A helix that mixes nonpolar, polar and charged side chains lies beside a β-strand with backbone groups free for hydrogen bonding, and a binder at this site has to accommodate both kinds of surface. The target is a bacterial SDR family NAD(P)-dependent oxidoreductase, possibly a single domain of it, and the binder is a nanobody. All structures and outcomes here reflect a computational prediction of the interface, and none is a laboratory measurement.

Target sequence: MRFEGKLALVTGGRSGIGKAVADRLRDEGARVFTAQRGDDLDHESISADLADPDAPAQVVSRVIEAGGRLDVLVNNAGVCGRPASRR

Starting nanobody: QVQLVESGGGLVQAGGSLRLSCAASESIYSSNLMGWFRQAPGPEREFVATISTGGGSTYYRNSVKGRFTISRDNAKNTVYLQMNNMKPEDTAVYYCAAINLNEVLTLSPLQYWGQGTQVTVSS

Structure prediction before any mutation:
Amino acid sequence: MRFEGKLALVTGGRSGIGKAVADRLRDEGARVFTAQRGDDLDHESISADLADPDAPAQVVSRVIEAGGRLDVLVNNAGVCGRPASRR
Amino acid sequence: QVQLVESGGGLVQAGGSLRLSCAASESIYSSNLMGWFRQAPGPEREFVATISTGGGSTYYRNSVKGRFTISRDNAKNTVYLQMNNMKPEDTAVYYCAAINLNEVLTLSPLQYWGQGTQVTVSS
């Protein structure tokens, strides 16, 4: 599998494009965490308010503490505001 | 090229203090979450602390909260770990690392590591 033995974090991974990315990474062998408000019953999850500018650093740190590594980071947070695709 | 260099390790008595430094290249320092990890003989490398690019957000493993403080000096591209009230279980090789958060997709965000500095806490 392409991502066997890898650990991934997908912010905003409970729904929409983020969920599709998280599911695909898992199907390719990754251990996947998602980060958003509330629980993600389909993935290991971290509850965080991603509108908080400090949340990305906190979430990444929590994932690294829990999993011991981080190999893929997908920053897909933008579900409650401006699209994340611009600076 | 050397991108991360740890210094400040050494021998300290239990209850004592030590400050570690991590000098980073400007390109690595300015764009990344910076952190400290440690590795004792046998155990895997464990997370210690991180500090955000702007310095406004810090995160600590629970066992070091209140004893260790991570900080950064942007003028010198340097991250510090102030370790107070040290215990024998803090004995390890301490590594500095840079973690890239700035892109939509990042492969191997923990790719940059220093060579480590030994810290030994005697009873």

Numbering runs sequentially along each chain and follows no antibody scheme. Substitutions are always in the binder, and target residues are marked as such. Each step is made from, and compared with, the parent, meaning the best design so far.

At the start, CDR1, CDR2 and framework residues F37 and F47 face the target helix, which spans D54 to E65. CDR3 touches the same helix and runs along target L70 to N75, pairing with it through the backbone.

Step 1 combines M34→I in CDR1 with P109→N in CDR3, and the bottom line is far poorer predicted binding. M34 has no persistent target contact, whereas P109 rests against target L70 and D71. The variant cannot be placed reliably on the target. Exchanging a rigid, nonpolar ring for a flexible amide may loosen CDR3, although the two substitutions are not separated here.

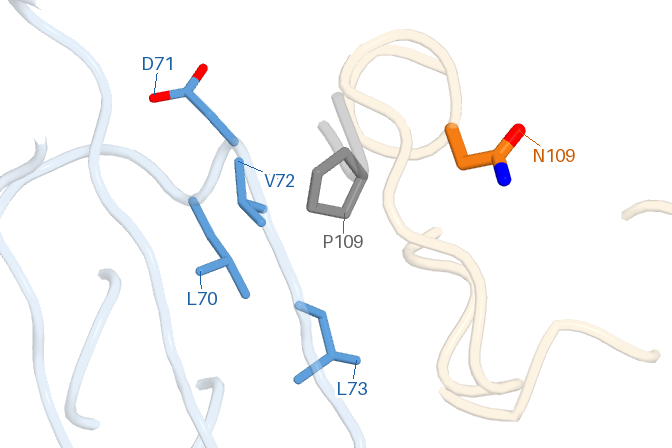
P109→N near target L70, D71, V72 and L73, with the old side chain gray, the new one orange and target residues blue, as in all close-ups. Throughout, dashed lines are the polar contacts of just the one model drawn; some don't hold up in repeat predictions, and the text doesn't count them.

What Y59→D and L101→Q produce in step 2 is much weaker predicted binding. Y59 of CDR2 lies across target Q58, S61, R62 and E65 and hydrogen bonds to the last of these, while L101 of CDR3 covers target P56, A57 and V60. No dependable binding mode remains. Aspartate would trade a broad ring for a negative charge near target E65, and glutamine would put an amide on a nonpolar patch, so either could be responsible.

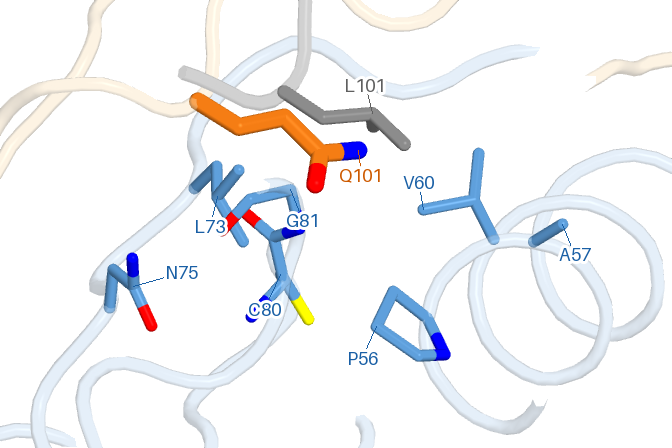
L101→Q with target P56, A57, V60, L73, N75, C80 and G81.

For the step 3 variant, carrying L33→Q, T50→V and L105→Q, the predicted strength of binding shrinks sharply. In the parent, L33 of CDR1 contacts target A57 and V60, T50 of CDR2 hydrogen bonds to target S61, and L105 only grazes the strand. The variant's placement is uncertain. Plausibly, glutamine suits the nonpolar contact at 33 poorly, and valine lacks the hydroxyl that lets T50 pair with a serine.

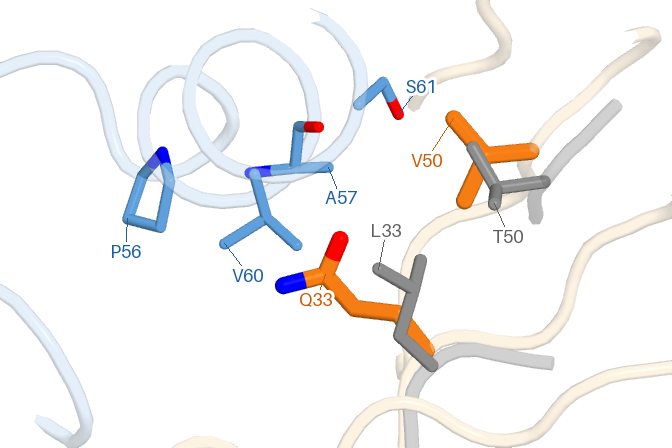
L33→Q and T50→V with target P56, A57, V60 and S61.

Step 4 makes T58→K, L107→R and P109→D, and the result is far poorer computed binding. T58 bonds to target Q58 through its backbone, L107 leans on target V72, and P109 meets target L70 and D71. With three new charges, no reliable complex emerges. Aspartate beside target D71 could be repelled, but its share of the loss is unknown.

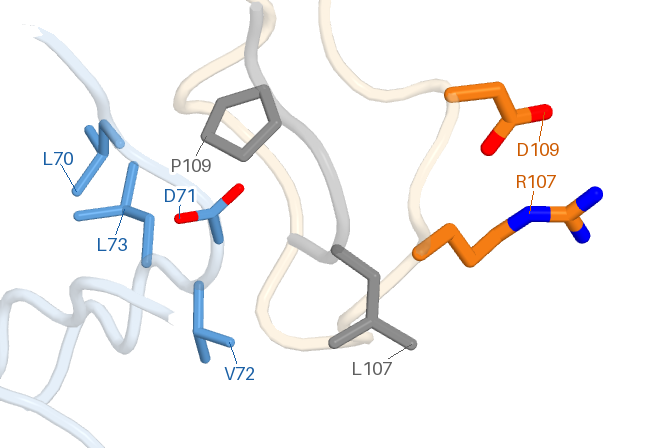
P109→D and L107→R, with the variant laid onto the earlier design's pose, beside target L70, D71, V72 and L73.

In step 5, G55→R and T106→V yield tighter predicted binding. G55 of CDR2 offers no lasting contact, but arginine reaches target P53 and forms a salt bridge with target D54. V106 keeps the backbone pairing with target L73 and, with a methyl in place of the threonine hydroxyl, also packs against that leucine. T50 additionally settles against target S61. Both new side chains complement their neighbors and may contribute, and this variant becomes the parent.

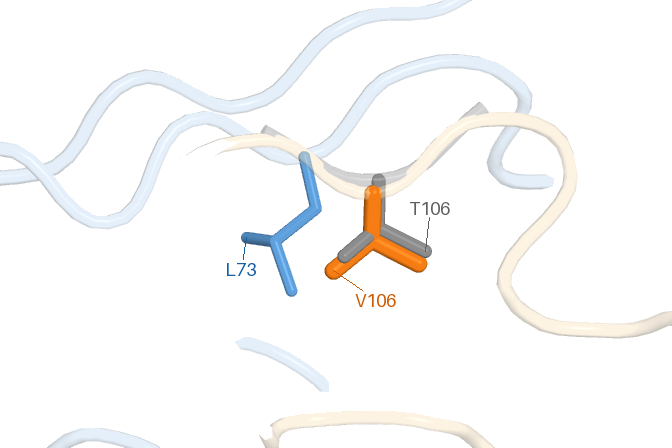
T106→V beside target L73.

With S57→H and P109→L in step 6, the expected strength of binding falls steeply. S57 of CDR2 fits against target D54 and hydrogen bonds to target Q58, in a space that may be too tight for histidine. Leucine keeps position 109 nonpolar but gives up proline's backbone constraint. The variant has no trustworthy placement, so neither explanation can be checked.

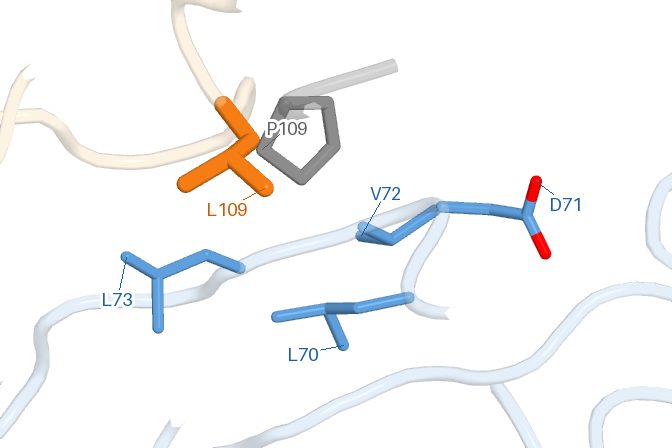
P109→L with target L70, D71, V72 and L73.

Step 7 brings L101→I, L107→R and L110→I into CDR3, and the net effect is improved predicted binding. I101 retains target A57 and V60 and the backbone bond to target N75, and adds target P56 and L73, which this parent's leucine does not engage. I110 stays on target I64, now joined by F47. R107 gives up target V72 and merely brushes target D71, so the gain more plausibly comes from nonpolar fit than from charge pairing. Arginine at 107 is evidently tolerable in this setting, despite step 4. All three substitutions are carried forward.

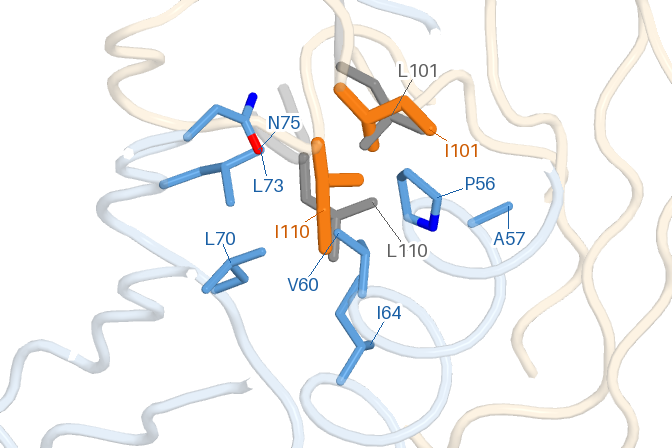
L101→I and L110→I with target P56, A57, V60, I64, L70, L73 and N75.

What follows from L33→R and I99→V in step 8 is far weaker modelled binding. The parent has L33 on target A57 and V60, and I99 of CDR3 on target I64, while the variant finds no convincing position. Arginine would place a charge against nonpolar side chains, and valine would shorten the reach toward target I64. As in step 3, a polar residue at 33 accompanies a large loss, but again it does not come alone.

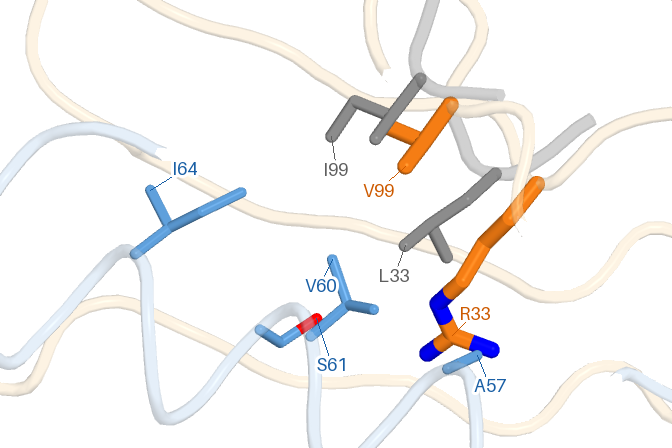
L33→R and I99→V with target A57, V60, S61 and I64.

For the I101→Y, V104→G variant of step 9, the predicted strength of binding persists at about the same level. Tyrosine still covers target P56, A57 and V60, though it misses target L73, and L33 slips off target A57. Both substituted positions keep their backbone bonds to target N75, which may explain why 104 can do without a side chain. The parent is retained.

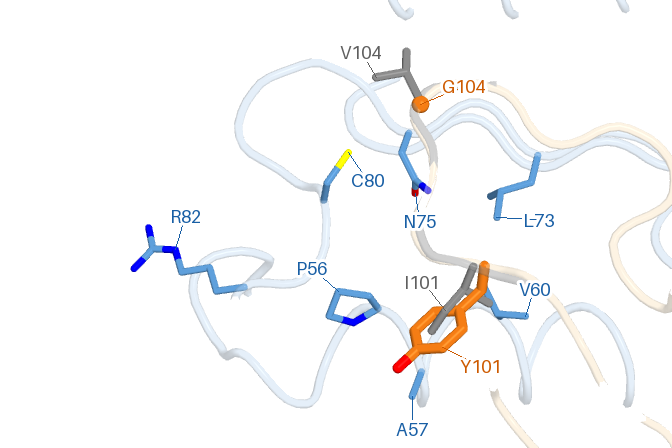
I101→Y and V104→G with target P56, A57, V60, L73, N75, C80 and R82.

Step 10 pairs R107→F with P109→N, and the bottom line is poorer predicted binding. Phenylalanine restores packing against target V72. Asparagine keeps contact with target L70 and adds a backbone hydrogen bond to it, but no longer rests on target D71. The added contacts do not account for the decline, which may instead reflect the loss of proline's rigidity or of the arginine's charge.

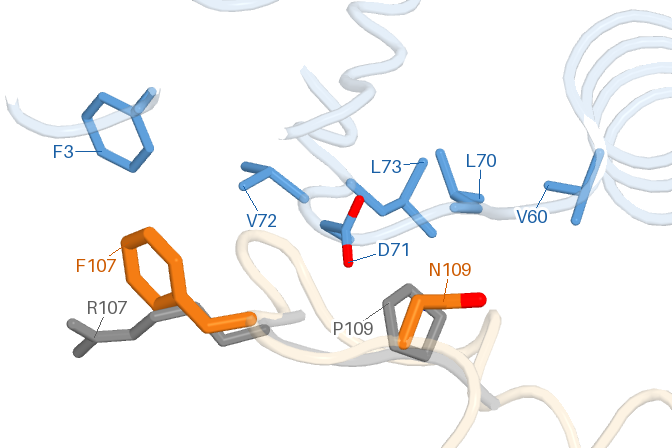
P109→N and R107→F with target F3, V60, L70, D71, V72 and L73.

In step 11, V104→T and V106→T produce essentially unaltered predicted binding. The threonines preserve backbone pairing with target N75 and L73, respectively, as expected of β-branched residues in a strand. Side-chain packing of 106 on target L73 disappears, as does that of I101 on target P56. Reversing T106→V at little cost suggests that R55 supplies much of the step 5 gain, although the background differs. The parent stays.

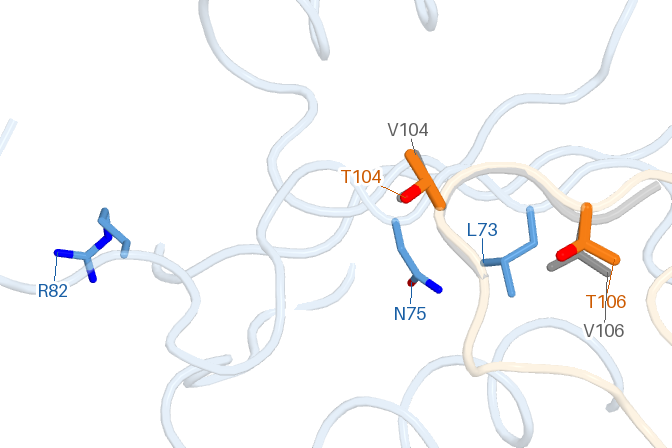
V104→T and V106→T with target L73, N75 and R82.

For step 12, which combines V106→T, P109→N and I110→A, the computed strength of binding shrinks greatly. Alanine fails to reach target I64, N109 only skims target L70 and D71, and T106 no longer pairs with target L73. I101 also loses target P56 and L73, and F47 loses target S61. Since T106 is tolerated in step 11, the substitutions at 109 and 110 are the likelier cause, perhaps by releasing an anchor that holds CDR3 along the strand.

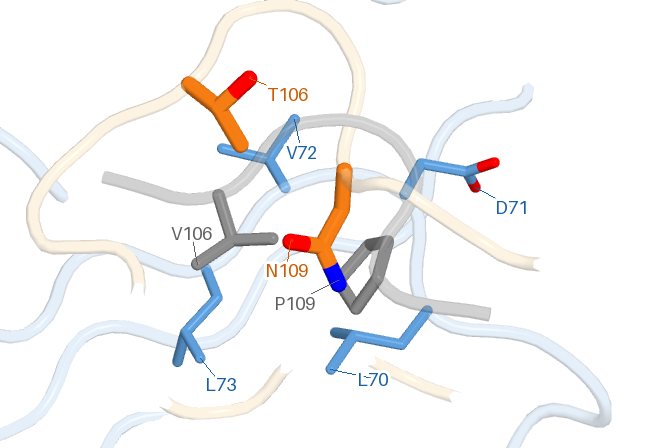
P109→N and V106→T with target L70, D71, V72 and L73.

Step 13 introduces E103→G and S108→N in CDR3, and the upshot is improved predicted binding. Position 103 bonds to target N75 and position 108 to target D71, through the backbone both before and after, so the contacts do not explain the gain. Glycine may ease the bend of the loop, or shedding a negative charge may help near an acidic site. Both substitutions enter the parent.

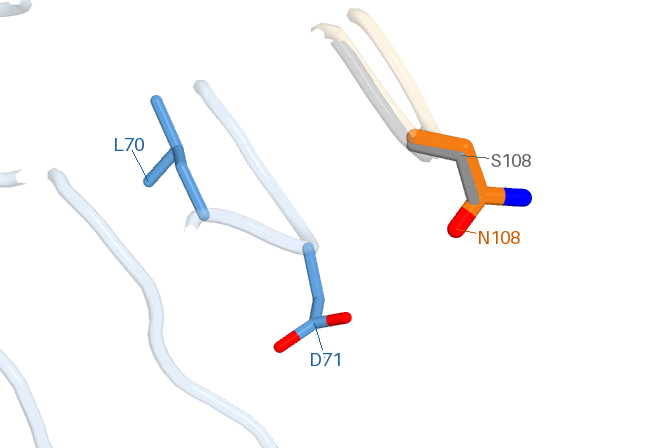
S108→N with target L70 and D71.

What Y59→G and I110→F give in step 14 is much weaker predicted binding. Glycine hardly meets target S61 and E65, and the tyrosine's broad packing and hydrogen bond are gone. CDR2 appears to shift: S52 and the R55 backbone now bond to target D54, but the salt bridge is lost, along with the T58 bond to target Q58 and F47's contact with target S61. F110 keeps target I64 and adds target L70, which makes removal of the tyrosine the more probable cause.

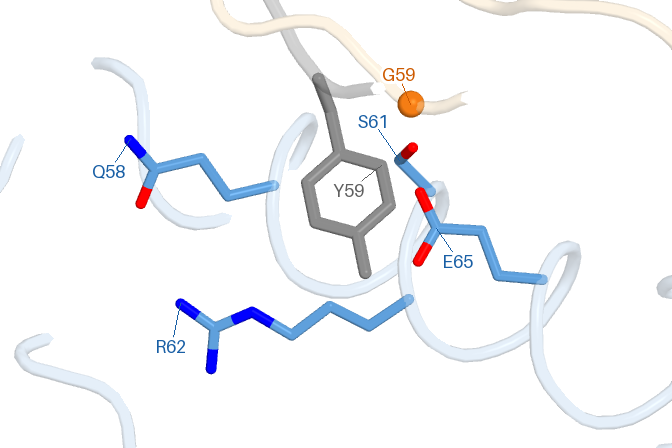
Y59→G with target Q58, S61, R62 and E65.

With M34→I and G54→S in step 15, the expected strength of binding holds roughly steady. Neither binder position engages the target consistently in either form, although S57 loses its hydrogen bond to target Q58. This tolerance of I34 points to P109→N as the likelier problem in step 1. The parent is unchanged.

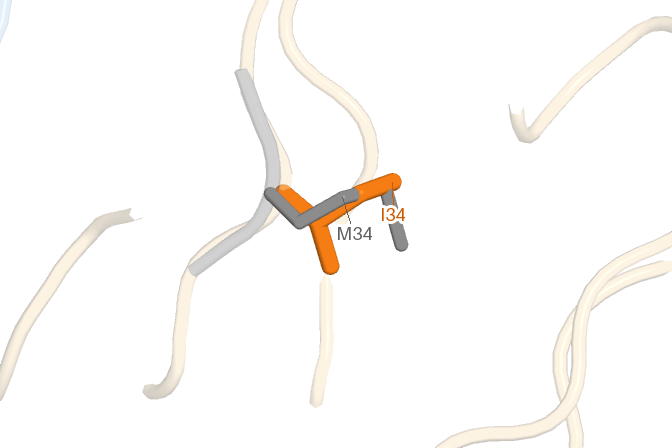
M34→I, with no target residue close enough to be drawn.

Step 16 joins S31→F to M34→I, and the bottom line is predicted binding largely unaffected. Both CDR1 positions remain without stable target contact, so the new aromatic ring apparently has nothing to cover. Packing lapses between Y59 and target Q58, I99 and target I64, and I101 and target A57, without evident cost. Neither substitution is kept.

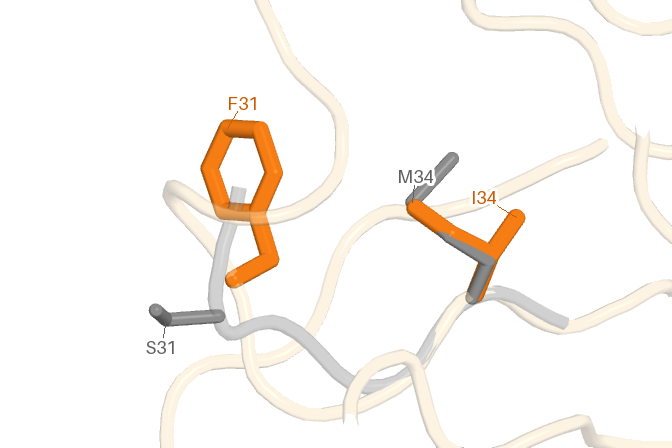
S31→F and M34→I, with the old binder laid onto the new pose and no target residue close enough to be drawn.

The best design overall is that of step 13, which carries G55→R, L101→I, E103→G, T106→V, L107→R, S108→N and L110→I. Its interface is modelled with confidence, and it is predicted to bind far better than the starting nanobody.

Final nanobody: QVQLVESGGGLVQAGGSLRLSCAASESIYSSNLMGWFRQAPGPEREFVATISTGRGSTYYRNSVKGRFTISRDNAKNTVYLQMNNMKPEDTAVYYCAAININGVLVRNPIQYWGQGTQVTVSS

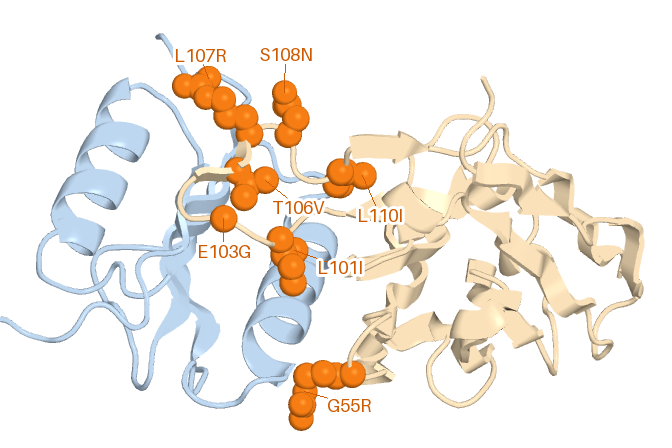
The whole final complex, with the target pale blue, the binder pale orange and side chains that differ from the start shown as orange spheres.

The predictions favor a binder that covers the helix while pairing with the strand, though every inference rests on substitutions made in groups. On the nonpolar part of the helix, they favor L33 and a sizable hydrophobic residue at 101 over target P56, A57 and V60, with F37, F47, I99 and I110 around target I64. On its polar part, they favor the Y59 ring across target Q58 to E65, small hydroxyl side chains at 50 and 57 for target S61 and Q58, and arginine at 55 opposite target D54.

Along target D71 to N75, backbone hydrogen bonding appears to matter more than side-chain identity. Positions 104 and 106 accept some variation, and the favored loop has G103, R107 and N108, with P109 against target L70 and D71. The predictions argue against polar or charged residues at 33 and 101, removal of the ring at 59, truncation at 110 and replacement of P109, each of which occurs only in variants with weaker computed binding.